# Mutating a minibinder against a prephenate/arogenate dehydrogenase domain

The starting design is a helical minibinder of 64 residues, modelled against a prephenate/arogenate dehydrogenase domain-containing protein.

Target: MSFAILGHGRFGQALAGLLREAGHGVRAWDPRGHVPADYAADSLDAAVDDAQWVVLAMPVPQMDEALRALRPRLKRGQTVIDVGSVKLHPCALMDERLGDAIPHVGTHPLFGPLSLARGERPLRVVVCASARHPEAAERASALFASLGCEVIAQEPAAHDRAMAHTHALAFFIAKGLVDMGVDDELAVAPPSFLGLKAMLAAVRGDAGHLFAAIQQENSFAEEARAELLATLQGIHRRLVADGDDAGLAISERH

Starting design: RSLREIIDEIKSVDDLARFLYDFFSKVFPGMPFDFEIEEFLYDIAEDKRDDPDDLEDFLRDLLF

Computed backbone of the complex, before any changes:
């Protein structure tokens, strides 16, 4: 099959490699990045013209502008596929910009260049169908299955809520501890602290903008943070007011 | 393996990113990493790779 990859960051490059190793034709276009000459397109038009699949591998904040530029170049025989790490907003954008005329599907690969280089299997991909184009999701699922992926079907909102309660909260907690000045130079650290210590070290090393992007791109991240803060405040108030702290910790069910 | 030996084996951004991935995979066994987390590890690797003092301080904080 033939693919246009729009955006050639580290994931776009890894995906191009995976598709080419499977025997698919690839053209990539990234006006801000480098694309190897053996599959570089000279223009957006050249990348898209004969592609059966058009992959949106740019950052989510750039998708709306990209879809507007892309839409006049698309034909009904082409399928647009999103590979972003959030699904609610990208799926809504594709529904709005592409409508019934252009088949489209949201996906979230749970792998990248590092997991691919280690040969990790099975690879996993979340597929979020559009109600307008259930057949596009079936084709995407078959494509990823042929690449060795386990396909996980989810609704976009369910996906993003789950991600908000895992990745976004984890980084939020870690950032809070770093800003509090938590010192992890302990001579002995218990096993439960080692995971937290590793995350704090990683957050201290972060360029800062990725932390902000994780919190901003997920529509449920603010709600998840507010829920955590309220829950922690409730725990704190009970500890201050009640003398049975061991009972509180033991009796917590959820 | 000493900190110096680890630093000597890290010759590129890719080497450091792979080291970080291996380390975090051992610390969080069974946790699925998506490409966004992998990108985060690459961003750390690019930030720390070019300055030997920053790399040493970061690895010391991470490992010890």
């Amino acid at each position: 099959m033939s693919f246009a990859i729009l955006g050639h960051g580290r994931f776009g490059q890894a995906l191009a490699g995976l598709l080419r190793e499977a025997g698919h034709g690839v053209r990539a276009w990234d006006p801000r990045g480098h694309v190897p000459a053996d599959y570089a397109a000279d223009s957006l038009d050249a990348a898209v013209d004969d592609a059966q699949w058009v992959v949106l591998a740019m950052p989510v904040p750039q998708m709306d502008e990209a879809l507007r530029a892309l839409r006049p170049r698309l034909k009904r025989g082409q399928t647009v596929i999103d590979v972003g790490s959030v699904k609610l907003h990208p799926c809504a954008l594709m529904d709005e910009r592409l409508g019934d005329a252009i088949p489209h599907v949201g996906t979230h690969p749970l792998f990248g260049p590092l997991s691919l280089a280690r040969g990790e299997r099975p690879l996993r991909v979340v597929v979020c169908a559009s109600a307008r184009h259930p057949e596009a999701a079936e084709r995407a699922s078959a494509l990823f299955a042929s690449l060795g992926c386990e396909v996980i079907a989810q609704e976009p909102a369910a996906h993003d809520r789950a991600m908000a309660h895992t990745h976004a909260l984890a980084f939020f907690i870690a950032k809070g501890l770093v800003d509090m000045g938590v010192d992890d130079e302990l001579a002995v650290a218990p096993p439960s602290f080692l995971g937290l210590k590793a995350m704090l070290a990683a957050v201290r090393g972060d360029a800062g903008h990725l932390f902000a992007a994780i919190q901003q791109e997920n529509s449920f991240a603010e709600e998840a943070r507010a829920e955590l803060l309220a829950t922690l405040q409730g725990i704190h108030r009970r500890l201050v007011a009640d003398g049975d702290d061991a009972g509180l910790a033991i009796s917590e069910r959820h | 393996r000493s900190l110096r030996e680890i630093i000597d084996e890290i010759k590129s951004v890719d080497d450091l990113a792979r080291f970080l991935y291996d380390f975090f995979s051992k610390v969080f066994p069974g946790m699925p990493f998506d490409f966004e987390i992998e990108e985060f590890l690459y961003d750390i690797a690019e930030d720390k790779r070019d300055d030997p003092d920053d790399l040493e301080d970061f690895l010391r904080d991470l490992l010890f």

The binder's helix 3 runs across the target, setting F35 among target residues F11, V83–S85, H108 and P109, and F40 against target F171, A202, D206 and L210. Helix 2 reaches target L114, R118 and A198, while helix 4 lies by target A201 and R204.

All structures and binding effects here are computed, and none comes from an experiment. Each candidate carries one binder mutation and is compared with the working design, the best found so far.

## Helix 2 near the target's R118

Problem: Binder D22 forms a salt bridge with target R118. What does D22I do?

Solution: The candidate is predicted to bind worse and is set aside. I22 only grazes R118, and binder F23 and F28 lose their packing against the target. A hydrocarbon side chain cannot pair with arginine's charge, which probably explains the loss.

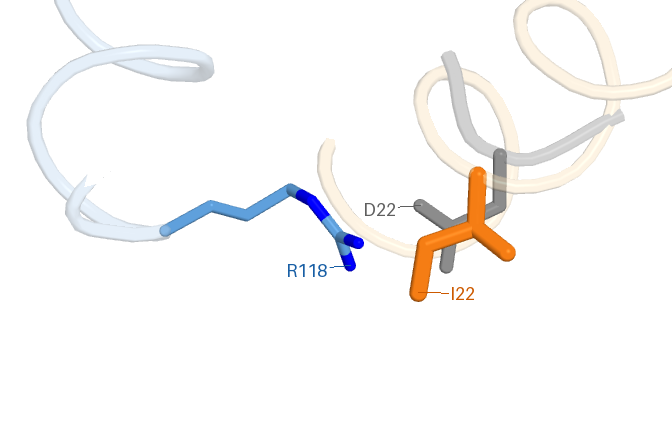
D22I is shown beside target R118, with the old side chain gray, the new one orange and target residues blue. These views use one predicted model apiece and draw its polar contacts as dashes; the text goes by what most predictions agree on, which may be fewer bonds.

Problem: Binder Y21 rests on target L114, S115, R118 and E120, and hydrogen-bonds to E120. How does Y21L fare?

Solution: It is inferior by the score, so Y21 stays. Leucine keeps the other contacts but loses E120, and a new hydrogen bond from binder S25 to target R118 does not compensate. Tyrosine's reach and hydroxyl seem to matter.

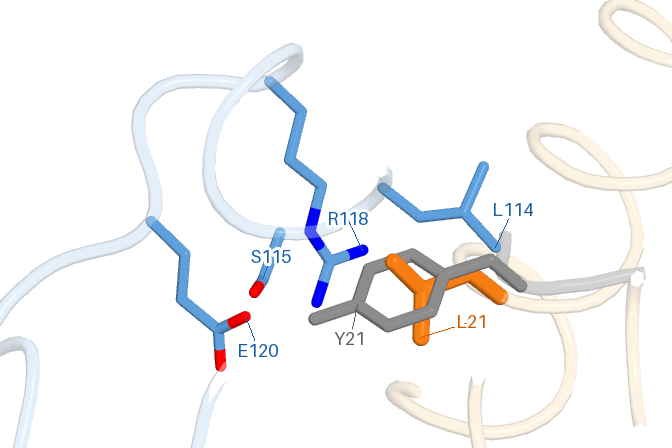
Y21L is shown with target L114, S115, R118 and E120.

## The loop and the start of helix 3

Problem: Binder D34, in the loop, hydrogen-bonds to target H108 and touches target L110. What follows from D34S?

Solution: The mutation is expected to enhance affinity and joins the working design. S34 keeps only L110, but binder F33 and F35 gain backbone hydrogen bonds to target F111 and P109 respectively, and binder P32 meets target R124. Binder E36 also escapes the like charge of target E217. The small, neutral serine may let the loop settle better, outweighing losses that include binder E39's salt bridge with target R10.

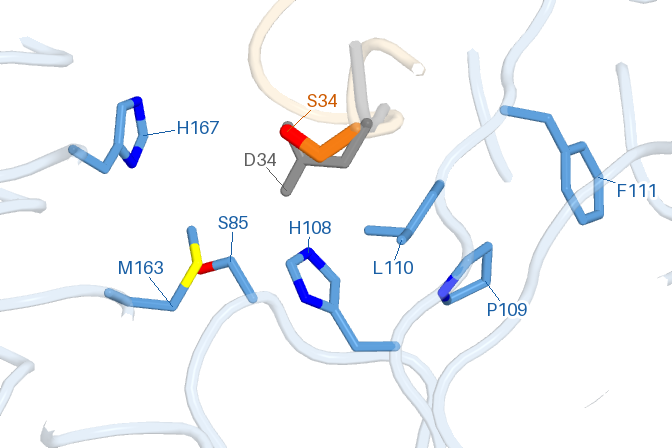
D34S is shown with target S85, H108–F111, M163 and H167.

Problem: Binder E36 now touches target S85 and hydrogen-bonds to target H108. Does E36D help or hurt?

Solution: Predicted binding is much worse, and E36 remains. D36 keeps both contacts, yet binder F35 loses its packing on S85 and its backbone bond to target P109. The shorter side chain may reach H108 only by pulling its neighbor out of place.

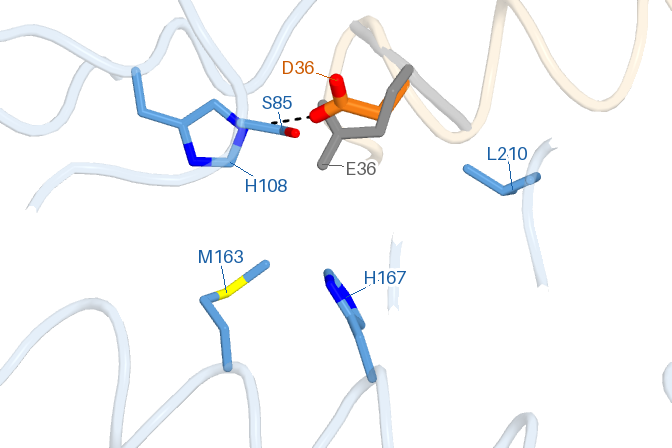
E36D is shown with target S85, H108, M163, H167 and L210.

Problem: Binder F33 bonds to target F111 backbone to backbone. What is the effect of F33D?

Solution: This candidate is predicted to bind worse and is dropped. D33 hydrogen-bonds to target H167, but the backbone bond disappears, as does binder P32's contact with target R124. A side chain can apparently matter through the way it shapes the loop.

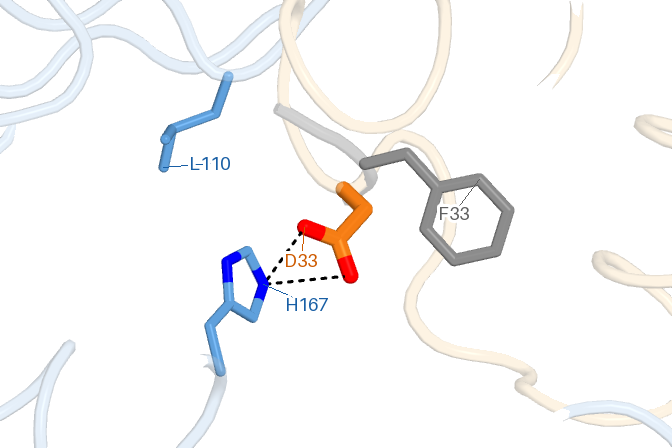
F33D is shown with target L110 and H167.

## The face toward target residues 195–210

Problem: Binder F58, in helix 4, only brushes target A201. What happens with F58I?

Solution: Affinity is expected to fall sharply, so F58 is kept. I58 has no lasting target contact, and binder F40 loses target D206. These small changes hardly explain so large an effect; the ring may support the binder's own core.

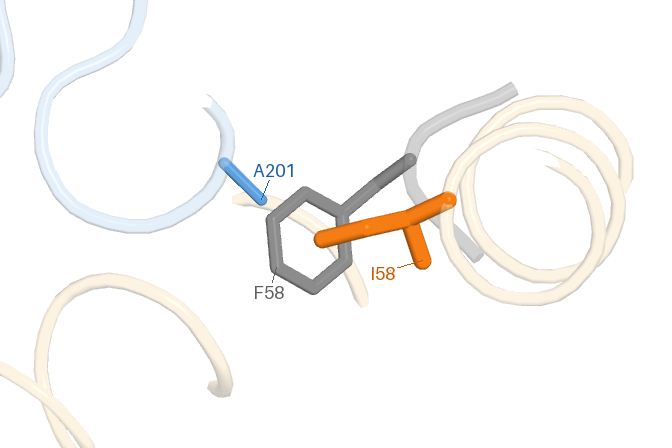
F58I is shown with target A201.

Problem: Binder F28, in the loop, lies against target G195. What does F28Y change?

Solution: The score is essentially level, and the working design keeps F28. Tyrosine preserves the packing and adds a hydrogen bond to the backbone of G195. That bond may merely replace one the hydroxyl could make with water.

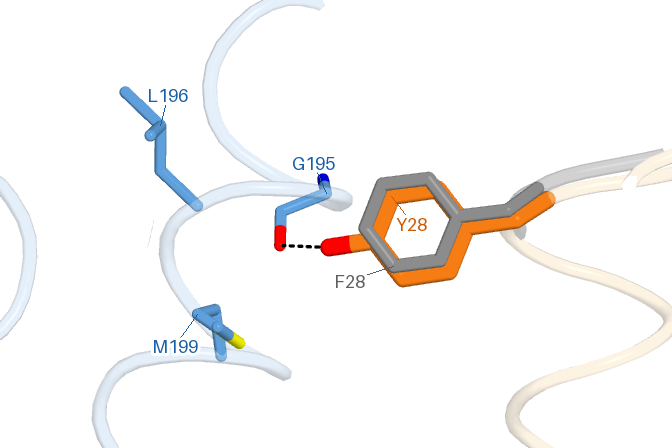
F28Y is shown with target G195, L196 and M199.

Problem: Binder F40 nestles against target F171, A202, D206 and L210. How does F40K compare?

Solution: It is far inferior by the score and is discarded. K40 scarcely reaches L210, and the binder shifts, with its F24 moving from target A198 to L210. Although target D206 offers an opposite charge, this mostly nonpolar patch probably suits a broad ring better than a charged amine.

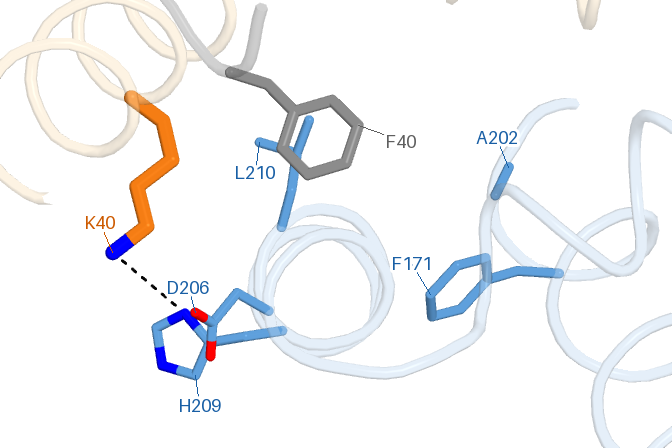
F40K is shown with target F171, A202, D206, H209 and L210.

## Helix 3 and the loop before it

Problem: Binder E38 lies along target G112–S115, hydrogen-bonding to the backbone of G112, L114 and S115 and to the S115 side chain. What comes of E38T?

Solution: The candidate is predicted to bind much worse, and E38 stays. T38 touches only target P113, the hydrogen bonds vanish, and the binder sits differently. Threonine is polar but probably too short to reach the backbone groups at the start of this target helix.

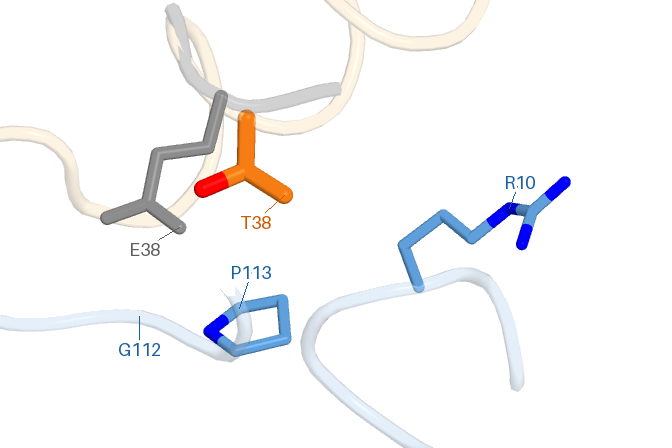
E38T is shown with target R10, G112 and P113, with the old binder laid onto the new pose.

Problem: Binder P32 leans on target L110 and R124. What about P32A?

Solution: Predicted binding hardly moves, and P32 is retained. Alanine makes only glancing contact with either residue, suggesting that this packing contributes little.

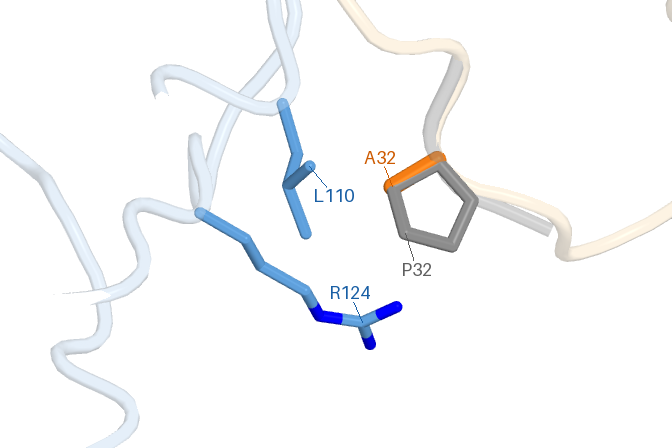
P32A is shown with target L110 and R124.

Problem: Binder E38 still holds its hydrogen bonds along target G112–S115. What does E38L give?

Solution: The mutation is expected to reduce affinity greatly and is not adopted. The complex cannot be modelled with confidence, so no new contacts can be trusted. Leucine's side chain cannot hydrogen-bond, and would presumably leave the target's backbone groups without a partner.

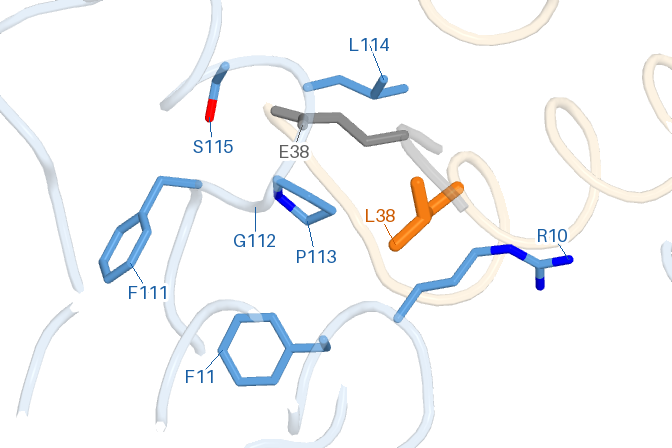
E38L is shown with target R10, F11 and F111–S115.

Problem: Binder D47, late in helix 3, just skims target G205. How does D47N do?

Solution: The two designs score about alike, so D47 remains. N47 hydrogen-bonds to the backbone of G205, and binder V27 gains contact with target A198. A bond at the rim of the interface probably competes with water and earns little.

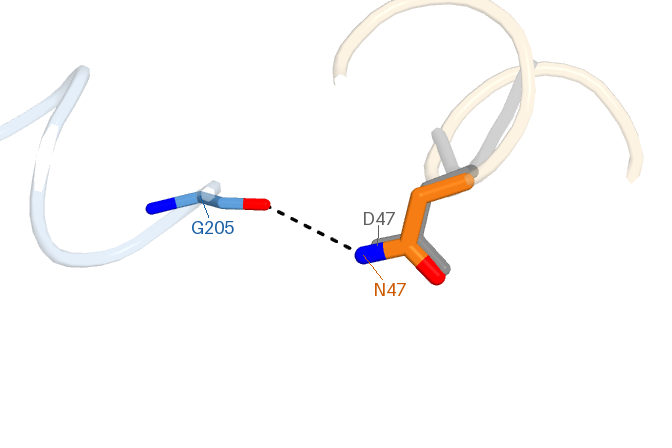
D47N is shown with target G205.

## Around the target's L114 and A198

Problem: Binder R18, in helix 2, has only faint contact with target L114. What results from R18M?

Solution: The candidate is predicted to bind better and becomes the working design, carrying S34 with it. M18 packs against target L114 and R118. Its flexible, nonpolar chain likely covers the leucine better, and it removes a positive charge from the neighborhood of R118.

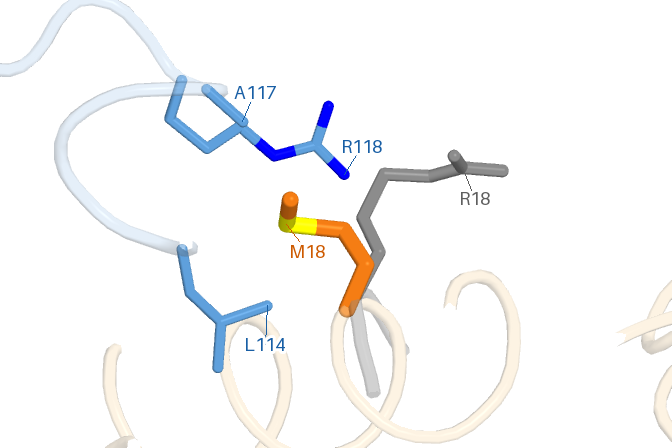
R18M is shown with target L114, A117 and R118.

Problem: Binder E38 continues to bond to the target's G112, L114 and S115. Where does E38Q land?

Solution: Expected affinity is about unchanged, and E38 is kept. Q38 reproduces glutamate's hydrogen bonds, although binder F33 loses its backbone bond to target F111. Together with the threonine and leucine results, this suggests that length and a hydrogen-bonding tip matter more here than charge.

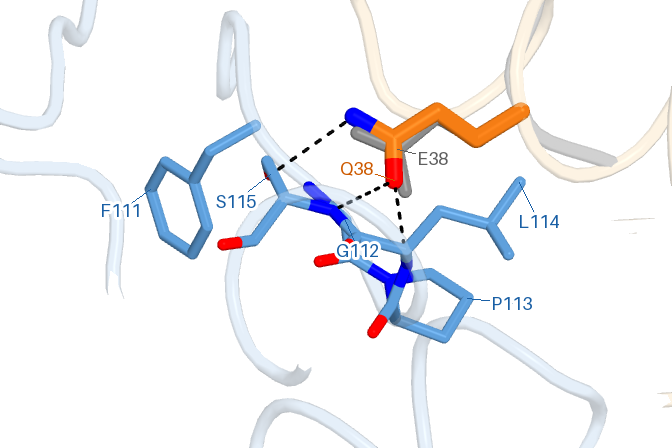
E38Q is shown with target F111–S115.

Problem: Binder Y21 touches target L114, S115 and R118 and hydrogen-bonds to target E120. With M18 and S34 present, how does Y21L fare?

Solution: It is again inferior by the score, leaving Y21 in place. L21 retains L114 and R118 but loses S115 and E120, while binder S25 once more bonds to R118. Losing the E120 bond is common to both attempts, making it a likely cause.

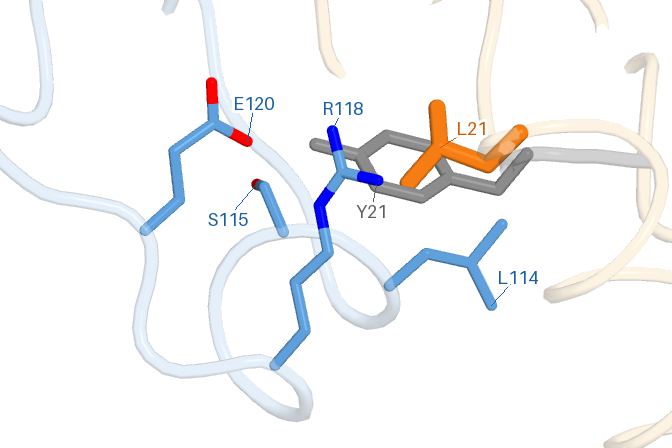
Y21L is shown with target L114, S115, R118 and E120.

Problem: Binder F23, in helix 2, sits against target A198. What does F23Y bring?

Solution: Predicted binding stays much the same, and F23 remains. Y23 makes little contact with A198, so that packing seems to be a minor part of the interface.

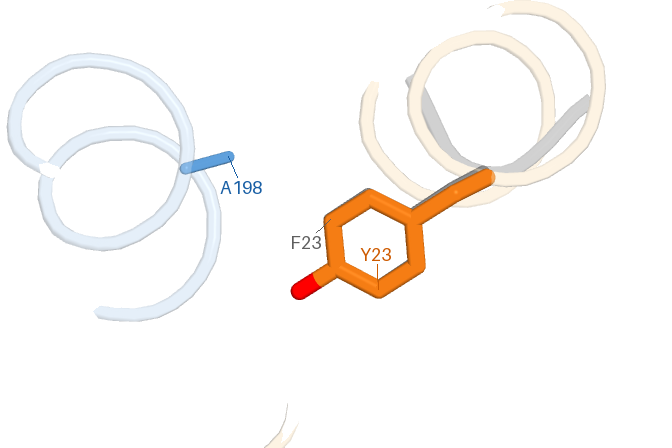
F23Y is shown with target A198.

## The whole interface

The best design overall carries D34S and R18M. It is predicted to bind far better than the starting design, and its interface is modelled with confidence.

Final design: RSLREIIDEIKSVDDLAMFLYDFFSKVFPGMPFSFEIEEFLYDIAEDKRDDPDDLEDFLRDLLF

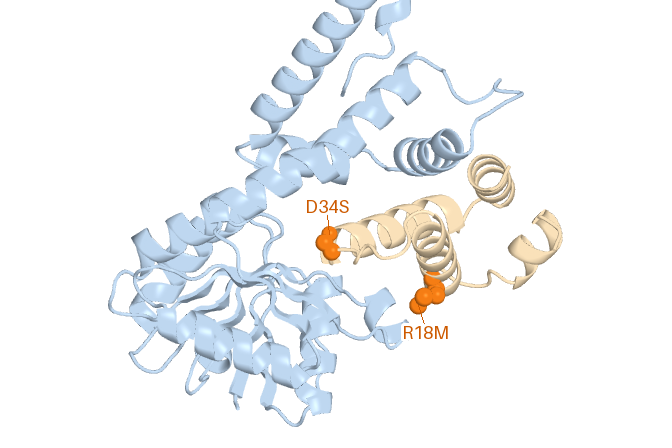
The final complex shows the target in pale blue and the binder in pale orange, with side chains that differ from the start as orange spheres.

The predictions favor a long side chain with a hydrogen-bonding tip, glutamate or glutamine, at binder position 38 to meet target G112–S115, and phenylalanine at 40 for the patch around target F171. Near target L114, R118 and E120, they favor methionine at binder position 18, tyrosine at 21 and aspartate at 22. Along target H108–F111, they prefer the binder's F33, a small neutral S34 and the full reach of E36. Binder F58 also appears important, perhaps for the fold. Binder F35 packs extensively, and binder E46 and D61 pair with target R10 and R204, but these residues are untested.

The predictions argue against a short or nonpolar residue at binder position 38, lysine at 40, aspartate at 33 or 36, isoleucine at 58, and aliphatic replacements at 21 or 22. Extra hydrogen bonds from positions 28 and 47 bring no clear computed gain.